Engineer: What surface does this minibinder cover on its target, a DUF4262 domain-containing protein from the Bacteroidota/Chlorobiota group?

Target: MGLDSGKHVEKEINGIRCRVVETGISKDRADFLKGLLELNGLEVQVEQLPQKNDEDPVTYILGVTDVTFNPVLAVYKFALKTPDGRYVSPAYWNQWADDTRPEYWEIDVDPDKTA

Starting binder: SKKEMYKKFLDFHEEFMRTRYREVARERGLSKDERLELRIKLDQLLDKYIKESEPKDADKNIKKLKKEKEKILQ

Here is the predicted structure of the unmutated complex.
């Protein structure tokens, strides 16, 4: 599984036990994921990671308090929605595209769908 | 650029899924669960190639990706 191939990790983030979703990420990436996950009913914790040198990029760890959450399964089983009501795809999740690419992503969701 | 590379990979993958994947899934009568497993395999292969590629190598790696996806569909 690509998104979490053997990476089920739980840590305390802001003193709360969380399922780690991503670590070592930028502020912009953390803000994106936090907004998306909260839209979908998940409680998110974000914490800045220690910098070794002041010149190093500022990075964060992001987790959800639902320790059963599995990002790969959530995406591939169509459990997450974008603000526009589209099913979150890997392309959208990874920010490789600005939309979900529904022409490919939603091909098996409803065989009578025209979009 | 990275943005252009993503577009090339995603455009290729979208066309592959709309044509070749659909054909195979229909011809074999794959169940909902079988389609899910196959889509995950094809998507994970795409993910690997996008994350490992530099923009200059996109066209070459898309050709390799196509060959590997066809092997999965065999």

Analyst: Two binder helices lie across aromatic side chains bordered by charged ones. The structures are modeled, so every effect on binding is a prediction, not a measurement.

Engineer: In binder helix 2, Arg39 forms a salt bridge with target Asp108, and Ile50 rests on target Trp96. Is R39H+I50T worse at binding than the parent?

Analyst: Yes, it is predicted to be far worse, with no reliable bound arrangement. Losing both charge and hydrophobic contact may be responsible.

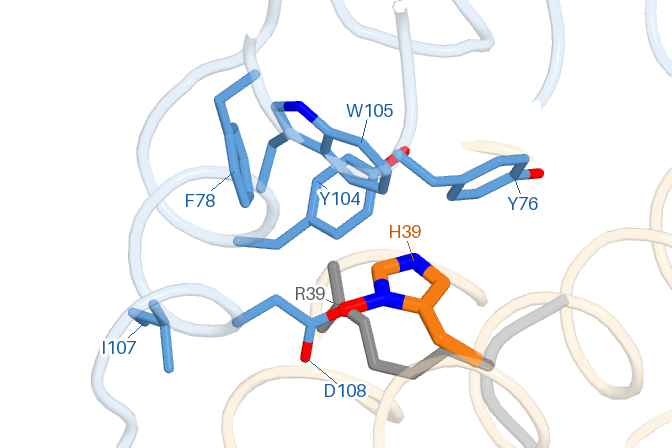
R39H near target Tyr76 and Asp108, with the old side chain gray, the new orange and target residues blue. The close-ups each come from a single predicted structure, whose polar contacts are dashed; the text follows the consensus of the predictions, so the two can differ.

Engineer: K7Y+R39H replaces that arginine alongside helix 1's Lys7, which grazes target Arg101. Would you expect it to help?

Analyst: No, it should greatly hinder engagement. Placement is again uncertain, casting suspicion on the shared R39H without isolating it.

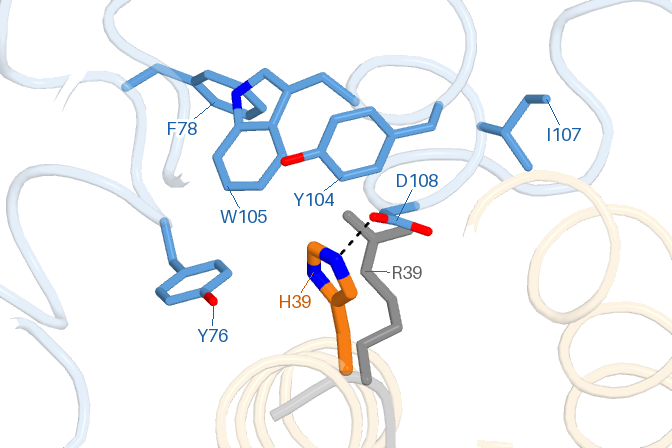
R39H near target Tyr76, Trp105 and Asp108.

Engineer: Binder Arg18 touches target Glu103, and binder Ile40 meets target Tyr76. Tell me plainly whether R18S+I40T helps or harms.

Analyst: It harms predicted binding severely, leaving no convincing complex. Both smaller, polar replacements probably sacrifice packing.

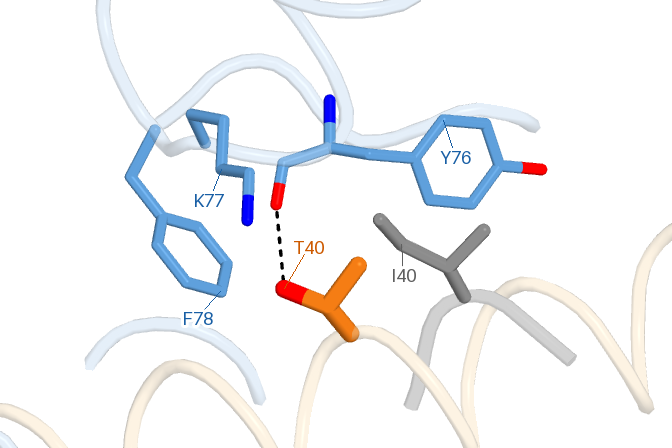
I40T beside target Tyr76, Lys77 and Phe78.

Engineer: Binder Leu10 nestles among target Ala91, Trp96 and Arg101. Binder Tyr21 touches target Ile107 and hydrogen-bonds to Asp108. Does L10N+Y21F help or hurt?

Analyst: It hurts badly in the prediction, and the binder has no clear seat. Polar asparagine plausibly suits leucine's greasy niche poorly.

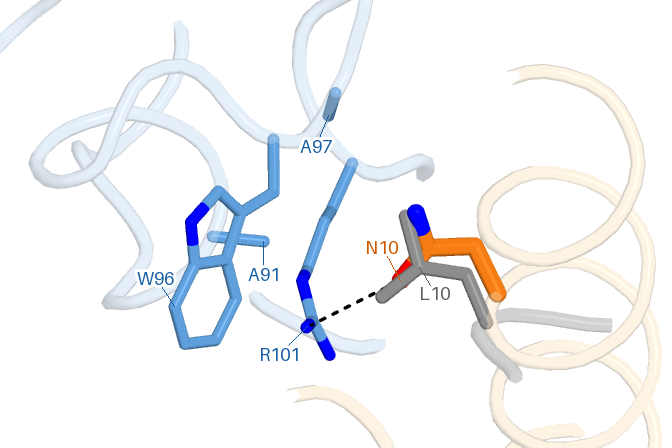
L10N among target Ala91, Trp96 and Arg101.

Engineer: Binder Leu36 lies against target Tyr76 and Lys77, while binder Gln44 skims that tyrosine. Would L36Q+Q44Y hurt the grip?

Analyst: Yes, it should weaken binding sharply. No trustworthy arrangement emerges; lost hydrophobic cover or added bulk could be why.

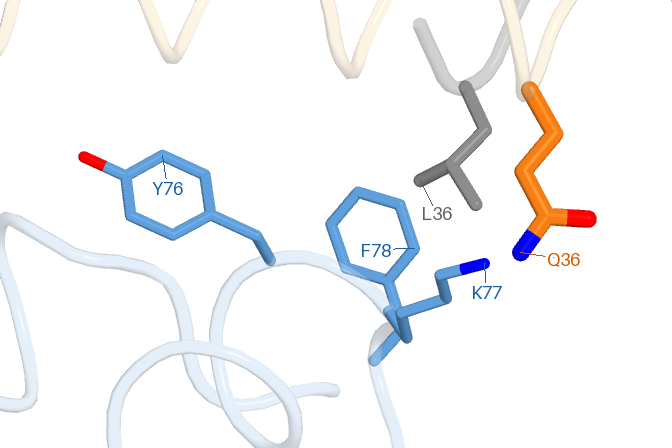
L36Q beside target Tyr76 and Lys77.

Engineer: Binder His13 and Glu14 touch target Tyr104. The glutamate also pairs with target Arg101, close to Glu103. Does H13D+E14P improve binding?

Analyst: No, predicted binding worsens. Neither replacement keeps a steady contact, and binder Leu10 and Asp11 lose target Arg101. Proline probably distorts helix 1.

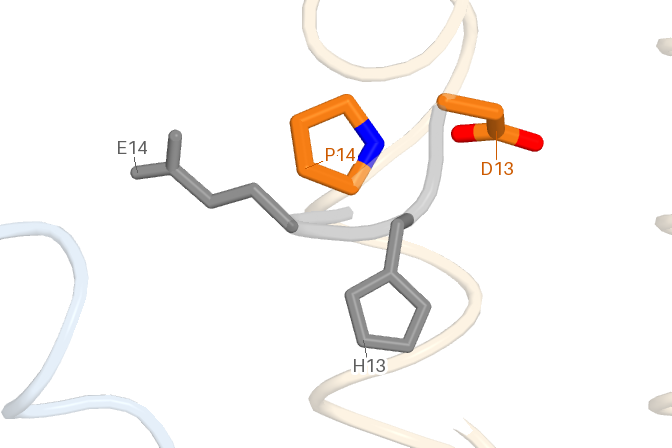
H13D+E14P, with the old binder laid onto the new pose.

Engineer: Y6I+E14D changes that glutamate and binder Tyr6, which leans on target Trp96. Is this mutant worse than the parent?

Analyst: No, it is predicted to be better and becomes the parent. Binder Ile6 keeps target Trp96, and binder Asp14 keeps target Arg101 and Tyr104, though binder His13 loses that tyrosine. The shorter acid may preserve the salt bridge while escaping repulsion from target Glu103, but either mutation could supply the gain.

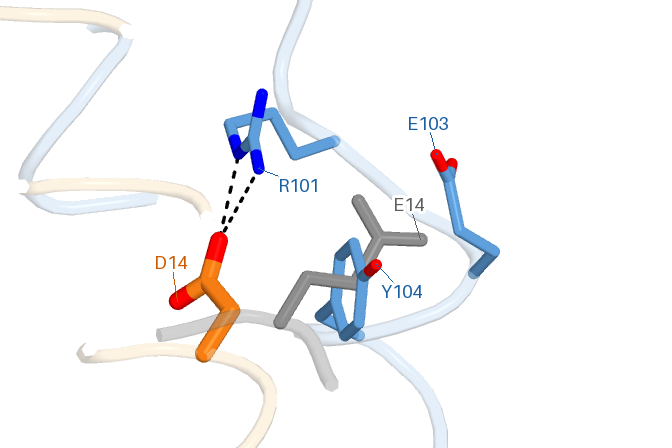
E14D beside target Arg101, Glu103 and Tyr104.

Engineer: Binder Arg22 touches target Ile107. Binder Arg39 now bonds to target Tyr76's backbone as well as Asp108. Would you expect R22H+R39Y to help?

Analyst: No, it should hinder engagement greatly. Binder His22 hydrogen-bonds to target Asp108, and binder Tyr39 to target Tyr104 and Trp105. These bonds may not repay removing two positive charges near an acid.

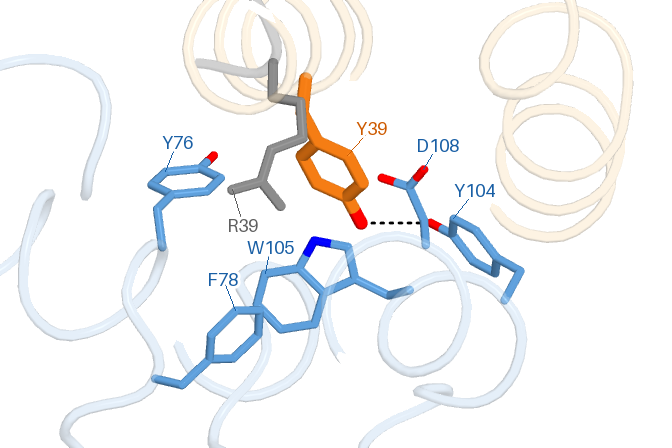
R39Y among target Tyr76, Tyr104, Trp105 and Asp108.

Engineer: D14A+I50T replaces binder residues contacting target Arg101, Tyr104 and Trp96. Plainly, does it help or harm?

Analyst: It harms computed binding greatly, with no dependable docking. Alanine cannot form the salt bridge, and threonine likely covers the tryptophan less well.

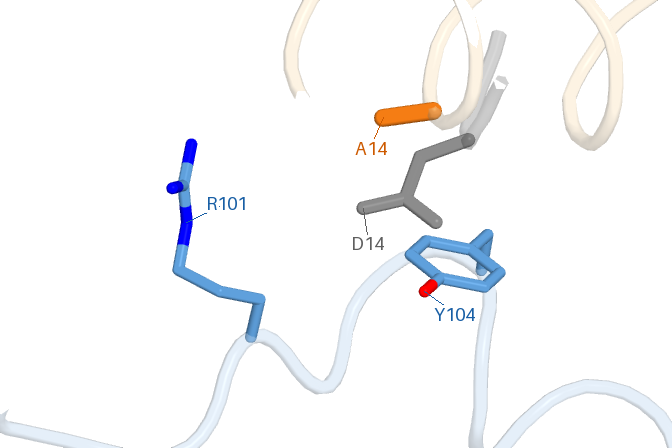
D14A beside target Arg101 and Tyr104.

Engineer: L10M+R35N changes the leucine by target Ala91 and an arginine grazing target Pro111. Does it help or hurt?

Analyst: Neither, by prediction, so the parent stays. Binder Met10 keeps target Trp96 and Arg101 and trades Ala91 for Ala97, suggesting a flexible hydrophobic chain fits. Binder Asn35 makes no lasting contact, and binder Arg39 loses its salt bridge.

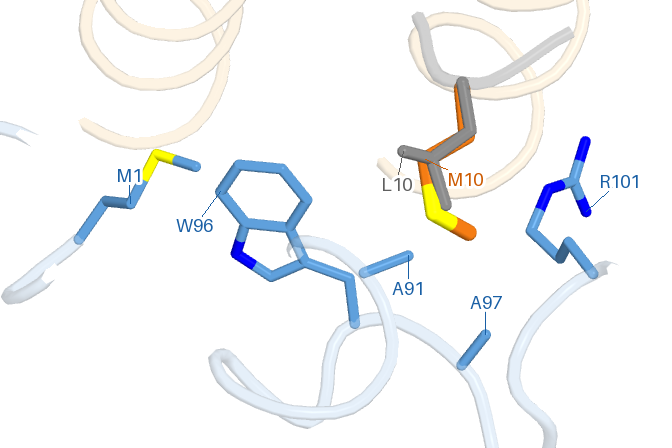
L10M among target Trp96, Ala97 and Arg101.

Engineer: Binder Leu36 and Arg39 both meet target Tyr76, and the arginine pairs with target Asp108. Would L36T+R39V hurt the grip?

Analyst: Yes, expect much weaker binding. The complex is unresolved; these short, branched residues may lack reach and favor the helix less.

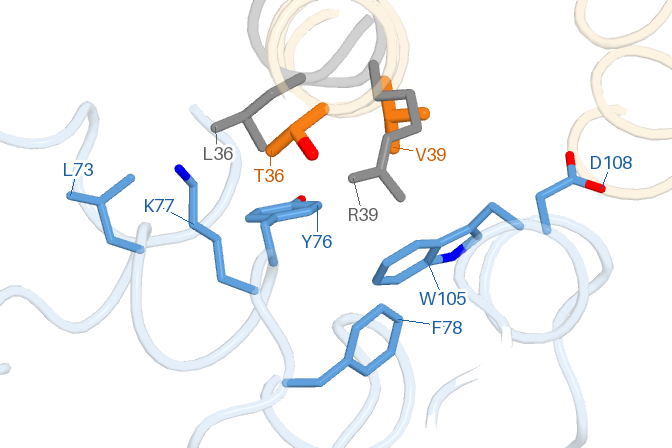
L36T+R39V near target Tyr76, Lys77 and Asp108.

Engineer: Binder Leu10 sits against target Trp96, and binder Arg18 now against target Ile107. Does L10F+R18F improve binding?

Analyst: No, modeled binding is far worse, without a credible placement. A rigid ring may crowd position 10, though losing the arginine could also matter.

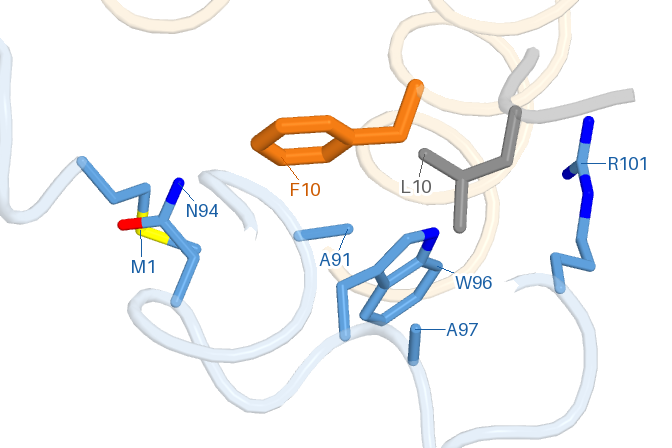
L10F among target Ala91, Trp96 and Arg101.

Engineer: Binder Tyr21 now lacks a steady contact, while binder Arg39 holds target Tyr76 and Asp108. Is Y21F+R39K worse than the parent?

Analyst: No, it is predicted to be better, and both mutations carry forward. Binder Phe21 stays unengaged, binder Lys39 lies against target Tyr76 without the salt bridge, and binder Asp43 gains target Pro90. Binder Arg22 leaves target Ile107. These contacts do not clearly explain the gain.

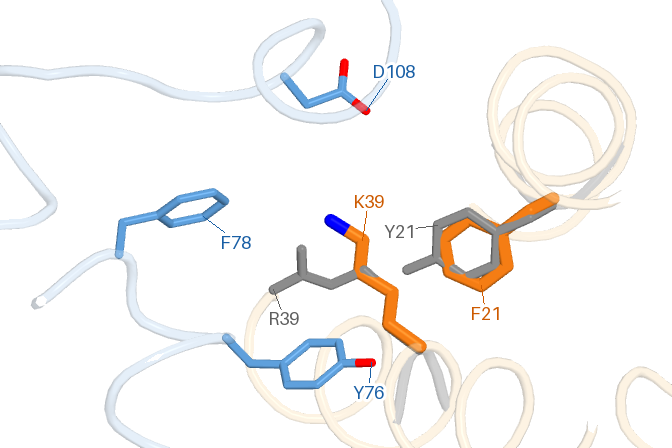
Y21F+R39K with target Tyr76, Phe78 and Asp108.

Engineer: Binder Asp14 pairs with target Arg101, and binder Ile50 covers target Trp96. Would you expect D14Q+I50L to help?

Analyst: No, it should hinder engagement severely. Binder Leu50 keeps the tryptophan, but Gln14 retains only target Tyr104. The binder shifts, and its Ile6 and Leu10 lose contacts, suggesting the salt bridge anchors helix 1.

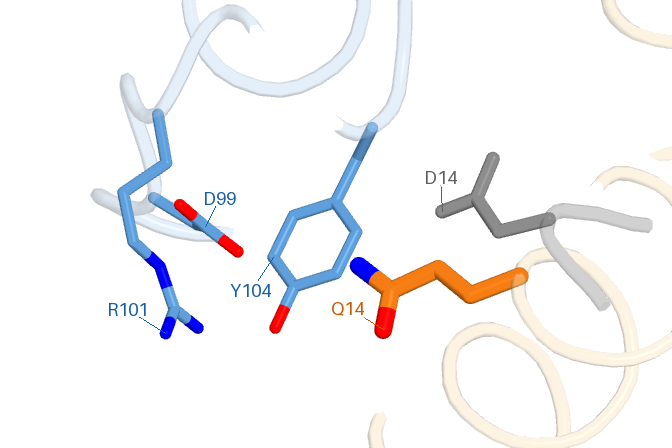
D14Q beside target Arg101 and Tyr104.

Engineer: Binder Arg18 touches target Ile107, and binder Ile40 spans target Val72 and Tyr76. Tell me whether R18K+I40V helps or harms.

Analyst: It harms predicted binding greatly. Binder Lys18 adds target Glu103 and Tyr104, but binder Val40 loses target Val72, and binder Lys39 loses target Tyr76. Thinner packing along helix 2 may outweigh the additions.

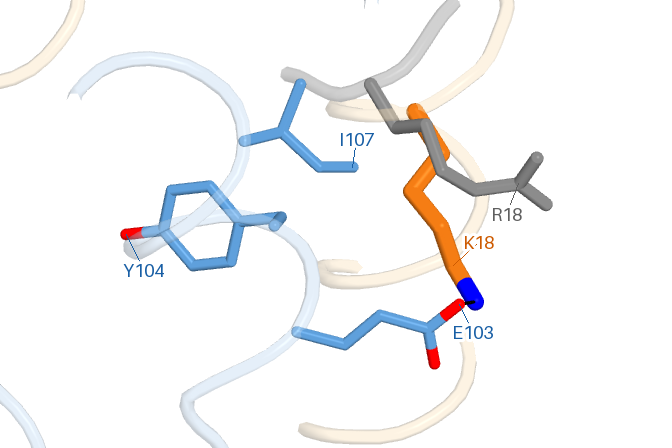
R18K beside target Glu103, Tyr104 and Ile107.

Engineer: Binder Leu10 and Leu46 reach target Trp96 from different helices. Does L10P+L46V help or hurt?

Analyst: It is expected to hurt. Both replacements still touch the tryptophan, but the binder moves and its Pro10 misses target Ala91 and Arg101. Proline may again disturb helix 1.

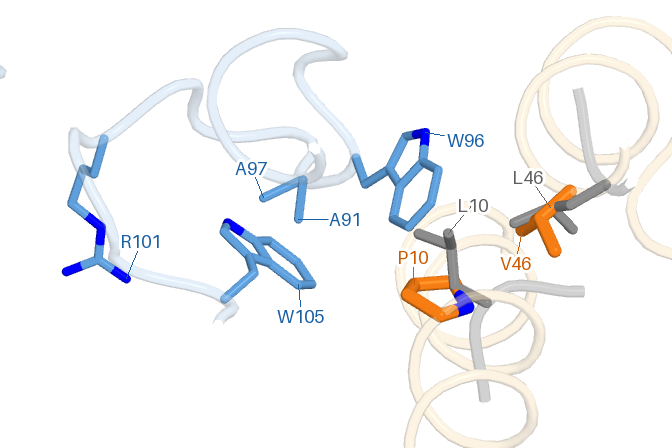
L10P+L46V near target Ala91, Trp96 and Arg101.

Engineer: Binder Asp43 hydrogen-bonds to target Tyr76 and touches Pro90, while binder Lys51 brushes the target's N-terminus. Would D43V+K51F hurt the grip?

Analyst: Yes, it should weaken binding drastically, and no bound position is convincing. Valine's side chain cannot make that hydrogen bond, a plausible cause, though phenylalanine may contribute.

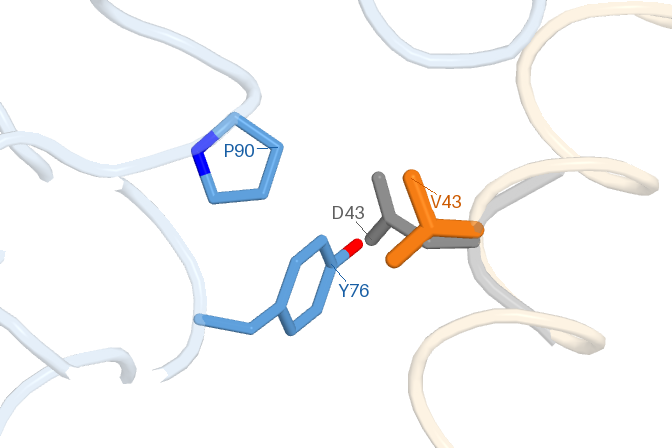
D43V beside target Tyr76 and Pro90, with the mutant laid onto the parent's pose.

Engineer: Which design is best overall?

Analyst: Y6I+E14D+Y21F+R39K, predicted to bind far better than the start: SKKEMIKKFLDFHDEFMRTRFREVARERGLSKDERLELKIKLDQLLDKYIKESEPKDADKNIKKLKKEKEKILQ

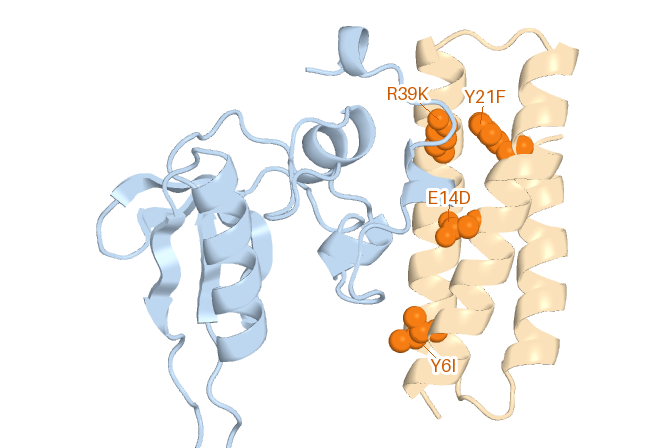
The final complex, with the target pale blue, the binder pale orange and the changed side chains as orange spheres.

Engineer: What does this target want from a binder?

Analyst: The predictions favor hydrophobic cover for target Trp96 from binder Ile6, Leu10, Leu46 and Ile50, with methionine tolerated at 10. They favor acids at binder positions 11 and 14 facing target Arg101, with the shorter aspartate at 14.

Around target Tyr76, they favor binder Leu36 and Ile40 for packing, Asp43 for a hydrogen bond, and a long, positive side chain at 39. In the best design, binder Arg18 covers target Ile107, and binder Arg22 supplies the salt bridge to target Asp108.

They disfavor proline in helix 1, a neutral residue at binder position 14, asparagine or phenylalanine at 10, and smaller or more polar residues at 36, 40 and 50. Because the mutations come in pairs, each single-position preference remains an inference.